Researcher: The binder covers a surface made of strand residues, adjoining loops and neighbouring helices on a putative pre-16S rRNA nuclease from Flavobacteriales, possibly one domain of the protein.

The target sequence is: MLNKQHTKYIGIDYGKKRTGISISDHNKVISFPLDTIDTKKLMIYLEGLIPNEKIEKVIIGKPLKLNNQVHELENDIIKFIKSLKSIFPNIIIERVDERYTSKISNLIIRQSGIKQKSRMNKSIIDKISASLILESYLTMINK

The starting design, a 64-residue minibinder, is: DLEEMFKEINALQEQLQELRRKAEEAKKKGDKEEAEKLIEEIFPLKIVMLFLKIGYIEKLREQQ

Computed backbone of the complex, before any changes:
Amino acid sequence: MLNKQHTKYIGIDYGKKRTGISISDHNKVISFPLDTIDTKKLMIYLEGLIPNEKIEKVIIGKPLKLNNQVHELENDIIKFIKSLKSIFPNIIIERVDERYTSKISNLIIRQSGIKQKSRMNKSIIDKISASLILESYLTMINK
Amino acid sequence: DLEEMFKEINALQEQLQELRRKAEEAKKKGDKEEAEKLIEEIFPLKIVMLFLKIGYIEKLREQQ
């Protein structure tokens, strides 16, 4: 049976300096780690990605480990969302509680042993975290 | 080759979902040892899955 929607979702692990990006398949079942980019270049990156991949929803983690830095990061995320909606008025923004996904992400990364080898070529930790954020959302909606 | 990689990812996704169902069922029956054993089986497979997904995206980009 043909899927009538050809859109995809992305997941974002927004960081002060670096941002992780993940993308779904068109059936919105599987999450893929996609990129890690400089946060300063996030808007330019999404201006290309969103039309090219027909992105319908952007799932953004909500940082829940509390200190003043986390508070300031949330303000940056809110400004980013406003800018994104200004350029893409029909984009849908969803927020995901990171408490559960952050625990799983850290556990997987610590026990995989990939941290040091992969860091020499690419920063993969941030895009893995973004993939787990998107996976959490996909799991919730596909119950 | 890309199709083969995607099929492997889907197959592993199905395997992981099945293990999670079995772990939840064992938990409901009060069989904590079986539930913990199944969860321990899930973890290495999630790591393999992440590497498969990263490789798939890298291969997809080479086909640009």

How do they meet?

Modeller: The binder's second helix makes most of the contacts, running from the target's helical residues I108, Q111 and E135 to its strand, S31 to D35. The first helix lies against target I30 and F32. All structures and binding changes here are computed predictions, not experimental observations. Each mutant is compared with the parent sequence, the best design up to that point.

Researcher: Take K to E at position 46 with L to M at position 50. Binder K46 forms a salt bridge with target E135, and L50 rests on target I108 and I128. What happens?

Modeller: Predicted affinity is essentially unchanged, so the parent sequence stays. E46 puts a negative charge beside E135, while M50 reaches target P33, I128, S131 and L132. Broader packing may offset the repulsion, but the effects are not separated.

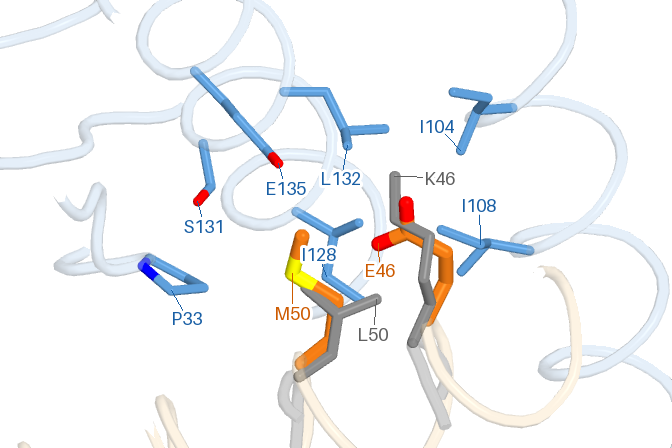
K to E at position 46 and L to M at position 50 near target E135 and I128, with old side chains gray, new ones orange and target residues blue. These views use one predicted model apiece and draw its polar contacts as dashes; the text counts only contacts that most of the models share.

Researcher: What about F to T at position 43, where the ring lies against target L107, I108 and Q111?

Modeller: The modelled interface improves, and this mutant becomes the parent sequence. T43 keeps L107 and Q111 but leaves I108. Elsewhere, binder F51 gains target I124 and L50 loses I128. A smaller side chain may let the helix settle differently, though the contacts give no clear explanation.

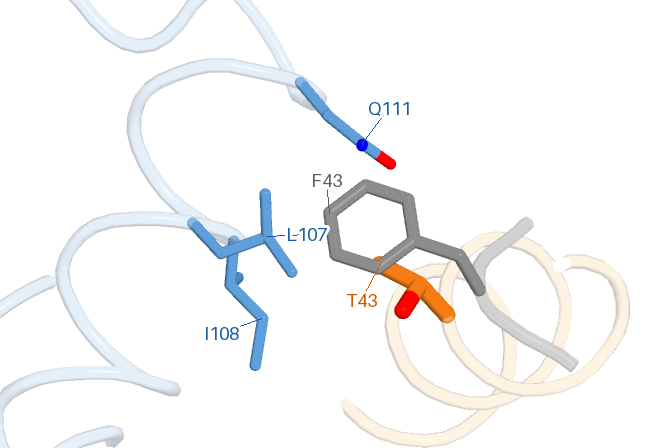
F to T at position 43, with target L107, I108 and Q111.

Researcher: Binder I57 sits on the target's strand at F32 and L34. How does I to M at position 57 fare?

Modeller: It is a comparable predicted binder and is not kept. M57 touches the same residues, as a flexible hydrophobic replacement might. Binder Q13 gains target V29 and I30, but other contacts go, including the salt bridge from binder R61 to target D35.

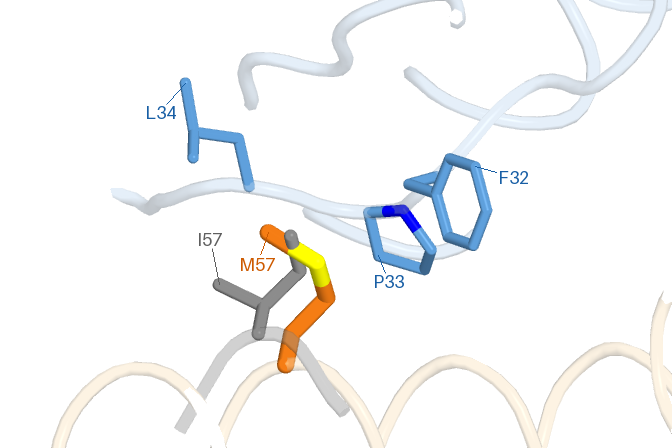
I to M at position 57, with target F32, P33 and L34.

Researcher: And I to V at position 57, starting from those same F32 and L34 contacts?

Modeller: The modelled interface holds about level, leaving the parent sequence in place. The shorter V57 retains F32 but not L34, and binder R20 loses a salt bridge with target E135. This position seems to tolerate hydrophobic side chains of different lengths.

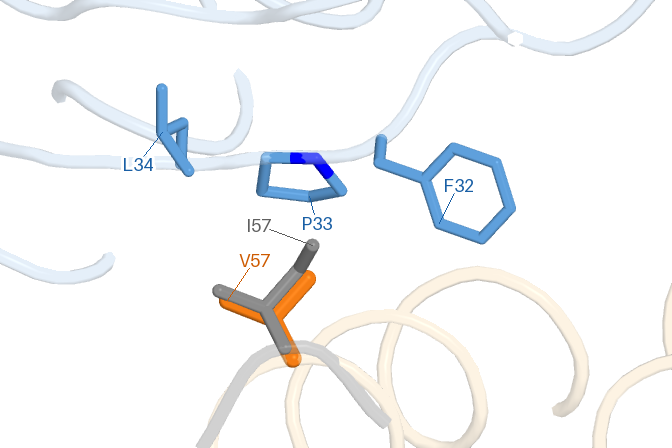
I to V at position 57, beside target F32 and L34.

Researcher: Consider Y to H at position 56 with R to Y at position 61. Y56 leans on target F32, while R61 pairs with target D35 and hydrogen bonds to the backbone of L34.

Modeller: Predicted affinity is far lower, and the mutant is dropped. It has no reliable placement on the target, so new contacts cannot be read. Tyrosine cannot replace arginine's charge, and histidine offers F32 a smaller, more polar ring. Either could be responsible.

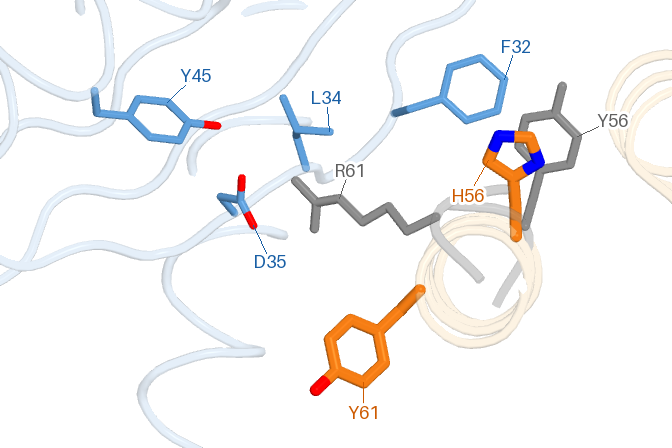
Y to H at position 56 and R to Y at position 61, overlaid on the parent's pose near target F32, L34 and D35.

Researcher: What follows from I to L at position 9 with K to D at position 53? I9 touches target I30. K53 lies along target S31, F32 and P33 and hydrogen bonds to the S31 backbone.

Modeller: The modelled interface deteriorates sharply, with no dependable binding arrangement, so neither substitution is kept. Aspartate lacks lysine's reach and its hydrogen bond donor, making it the likelier cause, although the milder change at position 9 may contribute.

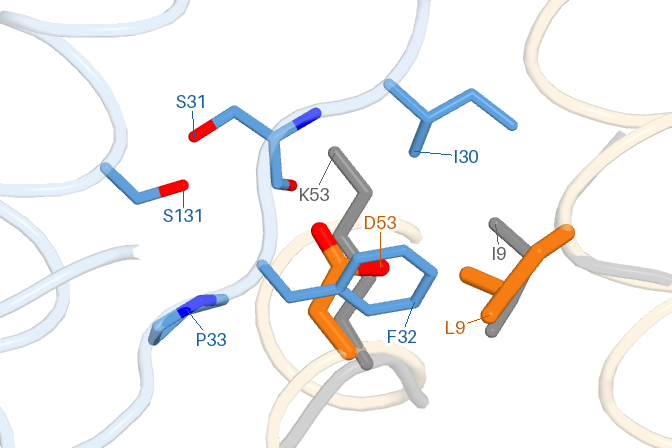
I to L at position 9 and K to D at position 53, superimposed on the parent's pose by target I30 to P33.

Researcher: Suppose Y to E at position 56 accompanies I to V at position 57. Both original residues contact target F32, and I57 also meets L34.

Modeller: This is a much poorer predicted binder, set aside without a trustworthy position on the target. Since V57 alone is tolerated, suspicion falls on E56, which puts a charge where an aromatic ring meets F32.

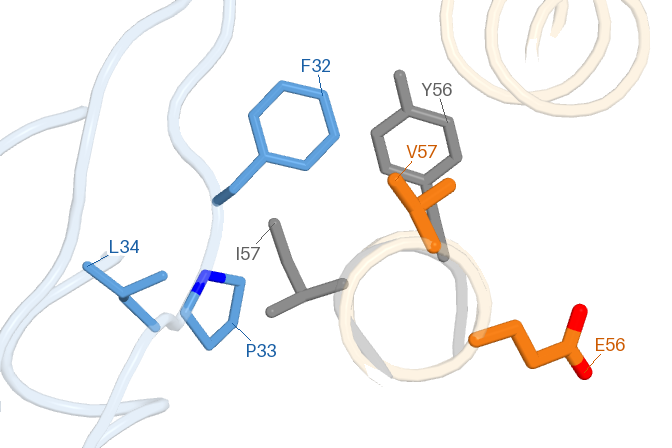
Y to E at position 56 and I to V at position 57, laid onto the parent's pose near target F32 and L34.

Researcher: Binder I54 nestles against target P33 and I128. What does I to W at position 54 do?

Modeller: Predicted affinity is much lower, and the parent sequence stands. The mutant cannot be docked with confidence. Tryptophan's rigid double ring is probably too bulky for the space between the target's strand and helix.

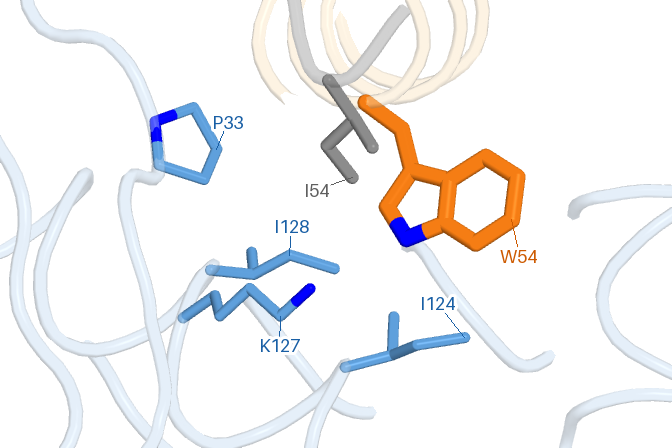
I to W at position 54, among target P33, I124, K127 and I128.

Researcher: How about K to M at position 53 with I to A at position 54? K53 holds the target's S31 to P33 stretch, and I54 touches P33 and I128.

Modeller: The modelled interface deteriorates greatly, its geometry becomes uncertain, and the pair is discarded. Methionine is long but cannot donate the hydrogen bond to S31, and alanine removes most of the hydrophobic bulk next door. Their shares in the loss are unknown.

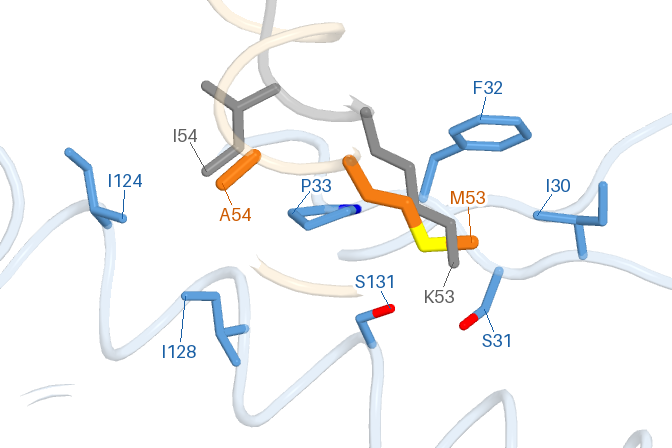
K to M at position 53 and I to A at position 54, with target S31, F32, P33 and I128.

Researcher: Take K to I at position 53 alone, replacing the lysine that bonds to target S31 and lies over F32 and P33.

Modeller: The mutant is a far poorer predicted binder, with no convincing placement, and is not carried forward. Here position 53 is isolated as the cause. Aspartate, methionine and isoleucine all lack lysine's terminal amine, which suggests that its positive charge or its bond to the target backbone matters.

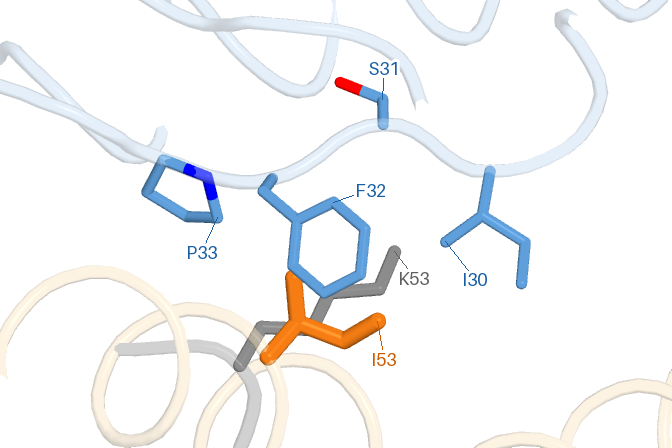
K to I at position 53, overlaid on the parent's pose along target I30 to P33.

Researcher: What of N to F at position 10 with Y to M at position 56? N10 only grazes target I30, and Y56 rests on F32.

Modeller: Predicted affinity ends up far lower, no binding mode is well defined, and both are left behind. Phenylalanine might crowd the I30 loop, or methionine might be a poor substitute for the ring. Every mutant replacing Y56 fares badly, though each carries another substitution.

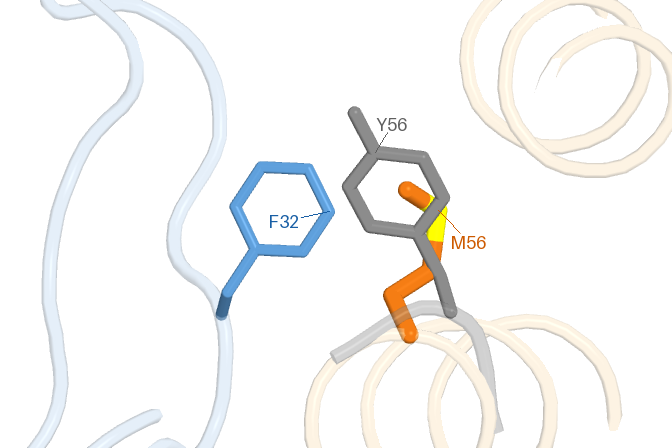
Y to M at position 56, superimposed on the parent's pose beside target F32.

Researcher: Binder F51 contacts target I114 and I124. What comes of F to A at position 51?

Modeller: Predicted affinity hardly moves, so the parent sequence is retained. A51 makes no consistent target contact, while binder Q13 gains target V29 and I30 and binder R20 hydrogen bonds to target T139. The ring may be dispensable, or these gains may compensate.

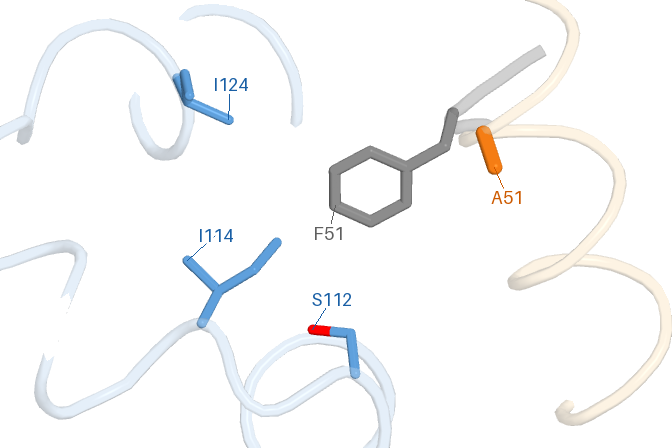
F to A at position 51, with target S112, I114 and I124.

Researcher: And P to N at position 44? That proline, in the second helix, has no persistent contact with the target.

Modeller: This is a better predicted binder and becomes the parent sequence, carrying T43 and N44. N44 merely brushes target Q111. Binder Q13 gains V29 and I30, R20 bonds to T139, and F51 loses I124. The Q13 and R20 gains also appear with A51, so they hardly explain the result. Proline cannot donate a backbone hydrogen bond, and replacing it plausibly gives a more regular helix.

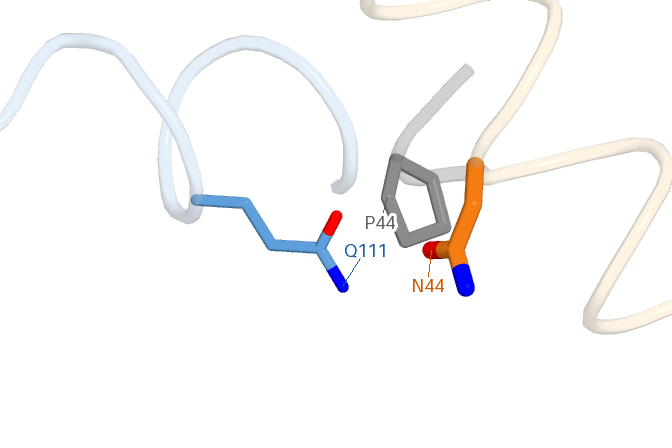
P to N at position 44, near target Q111.

Researcher: On this parent sequence, I57 still touches target F32 and L34. What does I to M at position 57 do here?

Modeller: The modelled interface is about as good as before, and isoleucine stays. M57 keeps only F32, binder L50 loses target P33, and binder R61 approaches the similarly charged target K127. Extra length again seems to offer no advantage.

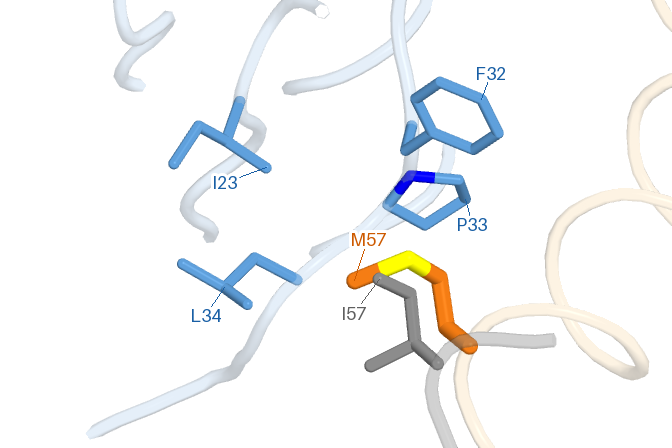
I to M at position 57, with target I23, F32, P33 and L34.

Researcher: Binder L50 now sits among target P33, I108 and I128. How does L to W at position 50 compare?

Modeller: Predicted affinity is lower, so leucine remains. W50 keeps I108 and I128 and trades P33 for I124. Binder F6 gains target D25 and I30, but I54 loses I128 and I57 loses L34. The large ring probably nudges the second helix away from its close fit.

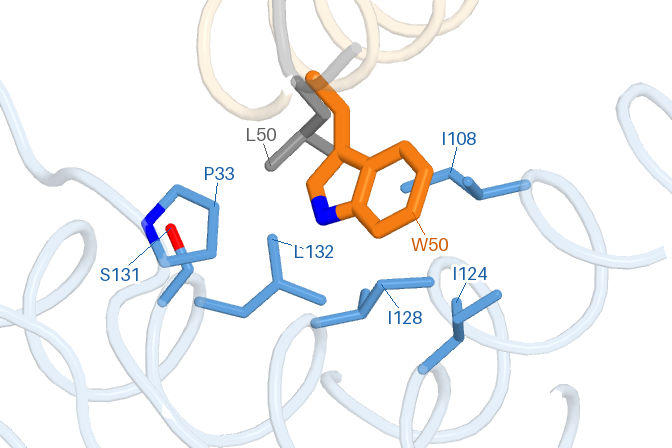
L to W at position 50, among target P33, I108, I124 and I128.

Researcher: Consider K to R at position 46 with L to M at position 50. K46 pairs with target E135, and L50 touches P33, I108 and I128.

Modeller: The modelled interface improves, and both substitutions are kept. R46 preserves the salt bridge and adds packing against target I104. M50 retains leucine's contacts and extends to S131 and L132. Binder F51 gains I108, while I54 loses P33 and R61 nears K127. Flexible methionine may fill this hollow without tryptophan's crowding, now beside a favorable charge pair, but neither substitution can take the credit alone.

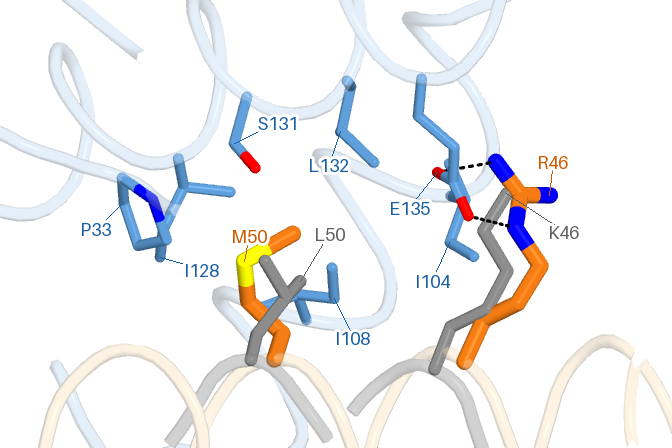
K to R at position 46 and L to M at position 50, with target I104, I128, S131, L132 and E135.

Researcher: Which design comes out best overall?

Modeller: That mutant, with T43, N44, R46 and M50. It is a far better predicted binder than the starting design, and its interface is modelled with confidence.

Its sequence is: DLEEMFKEINALQEQLQELRRKAEEAKKKGDKEEAEKLIEEITNLRIVMMFLKIGYIEKLREQQ

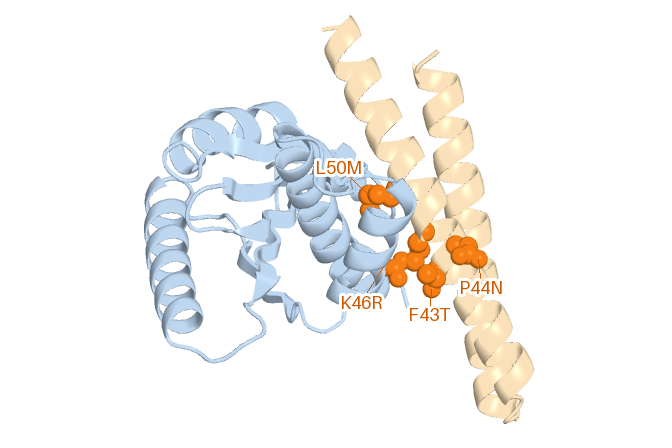
The whole final complex, with the target pale blue, the binder pale orange and side chains differing from the start as orange spheres.

Researcher: What does this target want from a binder?

Modeller: The predictions favor a helix that grips the target's strand while filling the hydrophobic hollow beside it. On the binder, they favor lysine at 53 for the S31 backbone, a moderately sized hydrophobic residue at 54 against I128, and methionine or leucine at 50. With less direct evidence, they favor tyrosine at 56 against F32, arginine at 61 for L34 and D35, and a positive side chain at 46 facing E135. The first helix adds packing around target I30 and F32, and its R20 reaches E135 and T139.

Position 57 accepts several hydrophobic residues, and 51 can shrink. Threonine is preferred to phenylalanine at 43, and asparagine to proline at 44. The predictions argue against tryptophan at 50 or 54, an acidic residue at 56, and giving up the lysine at 53.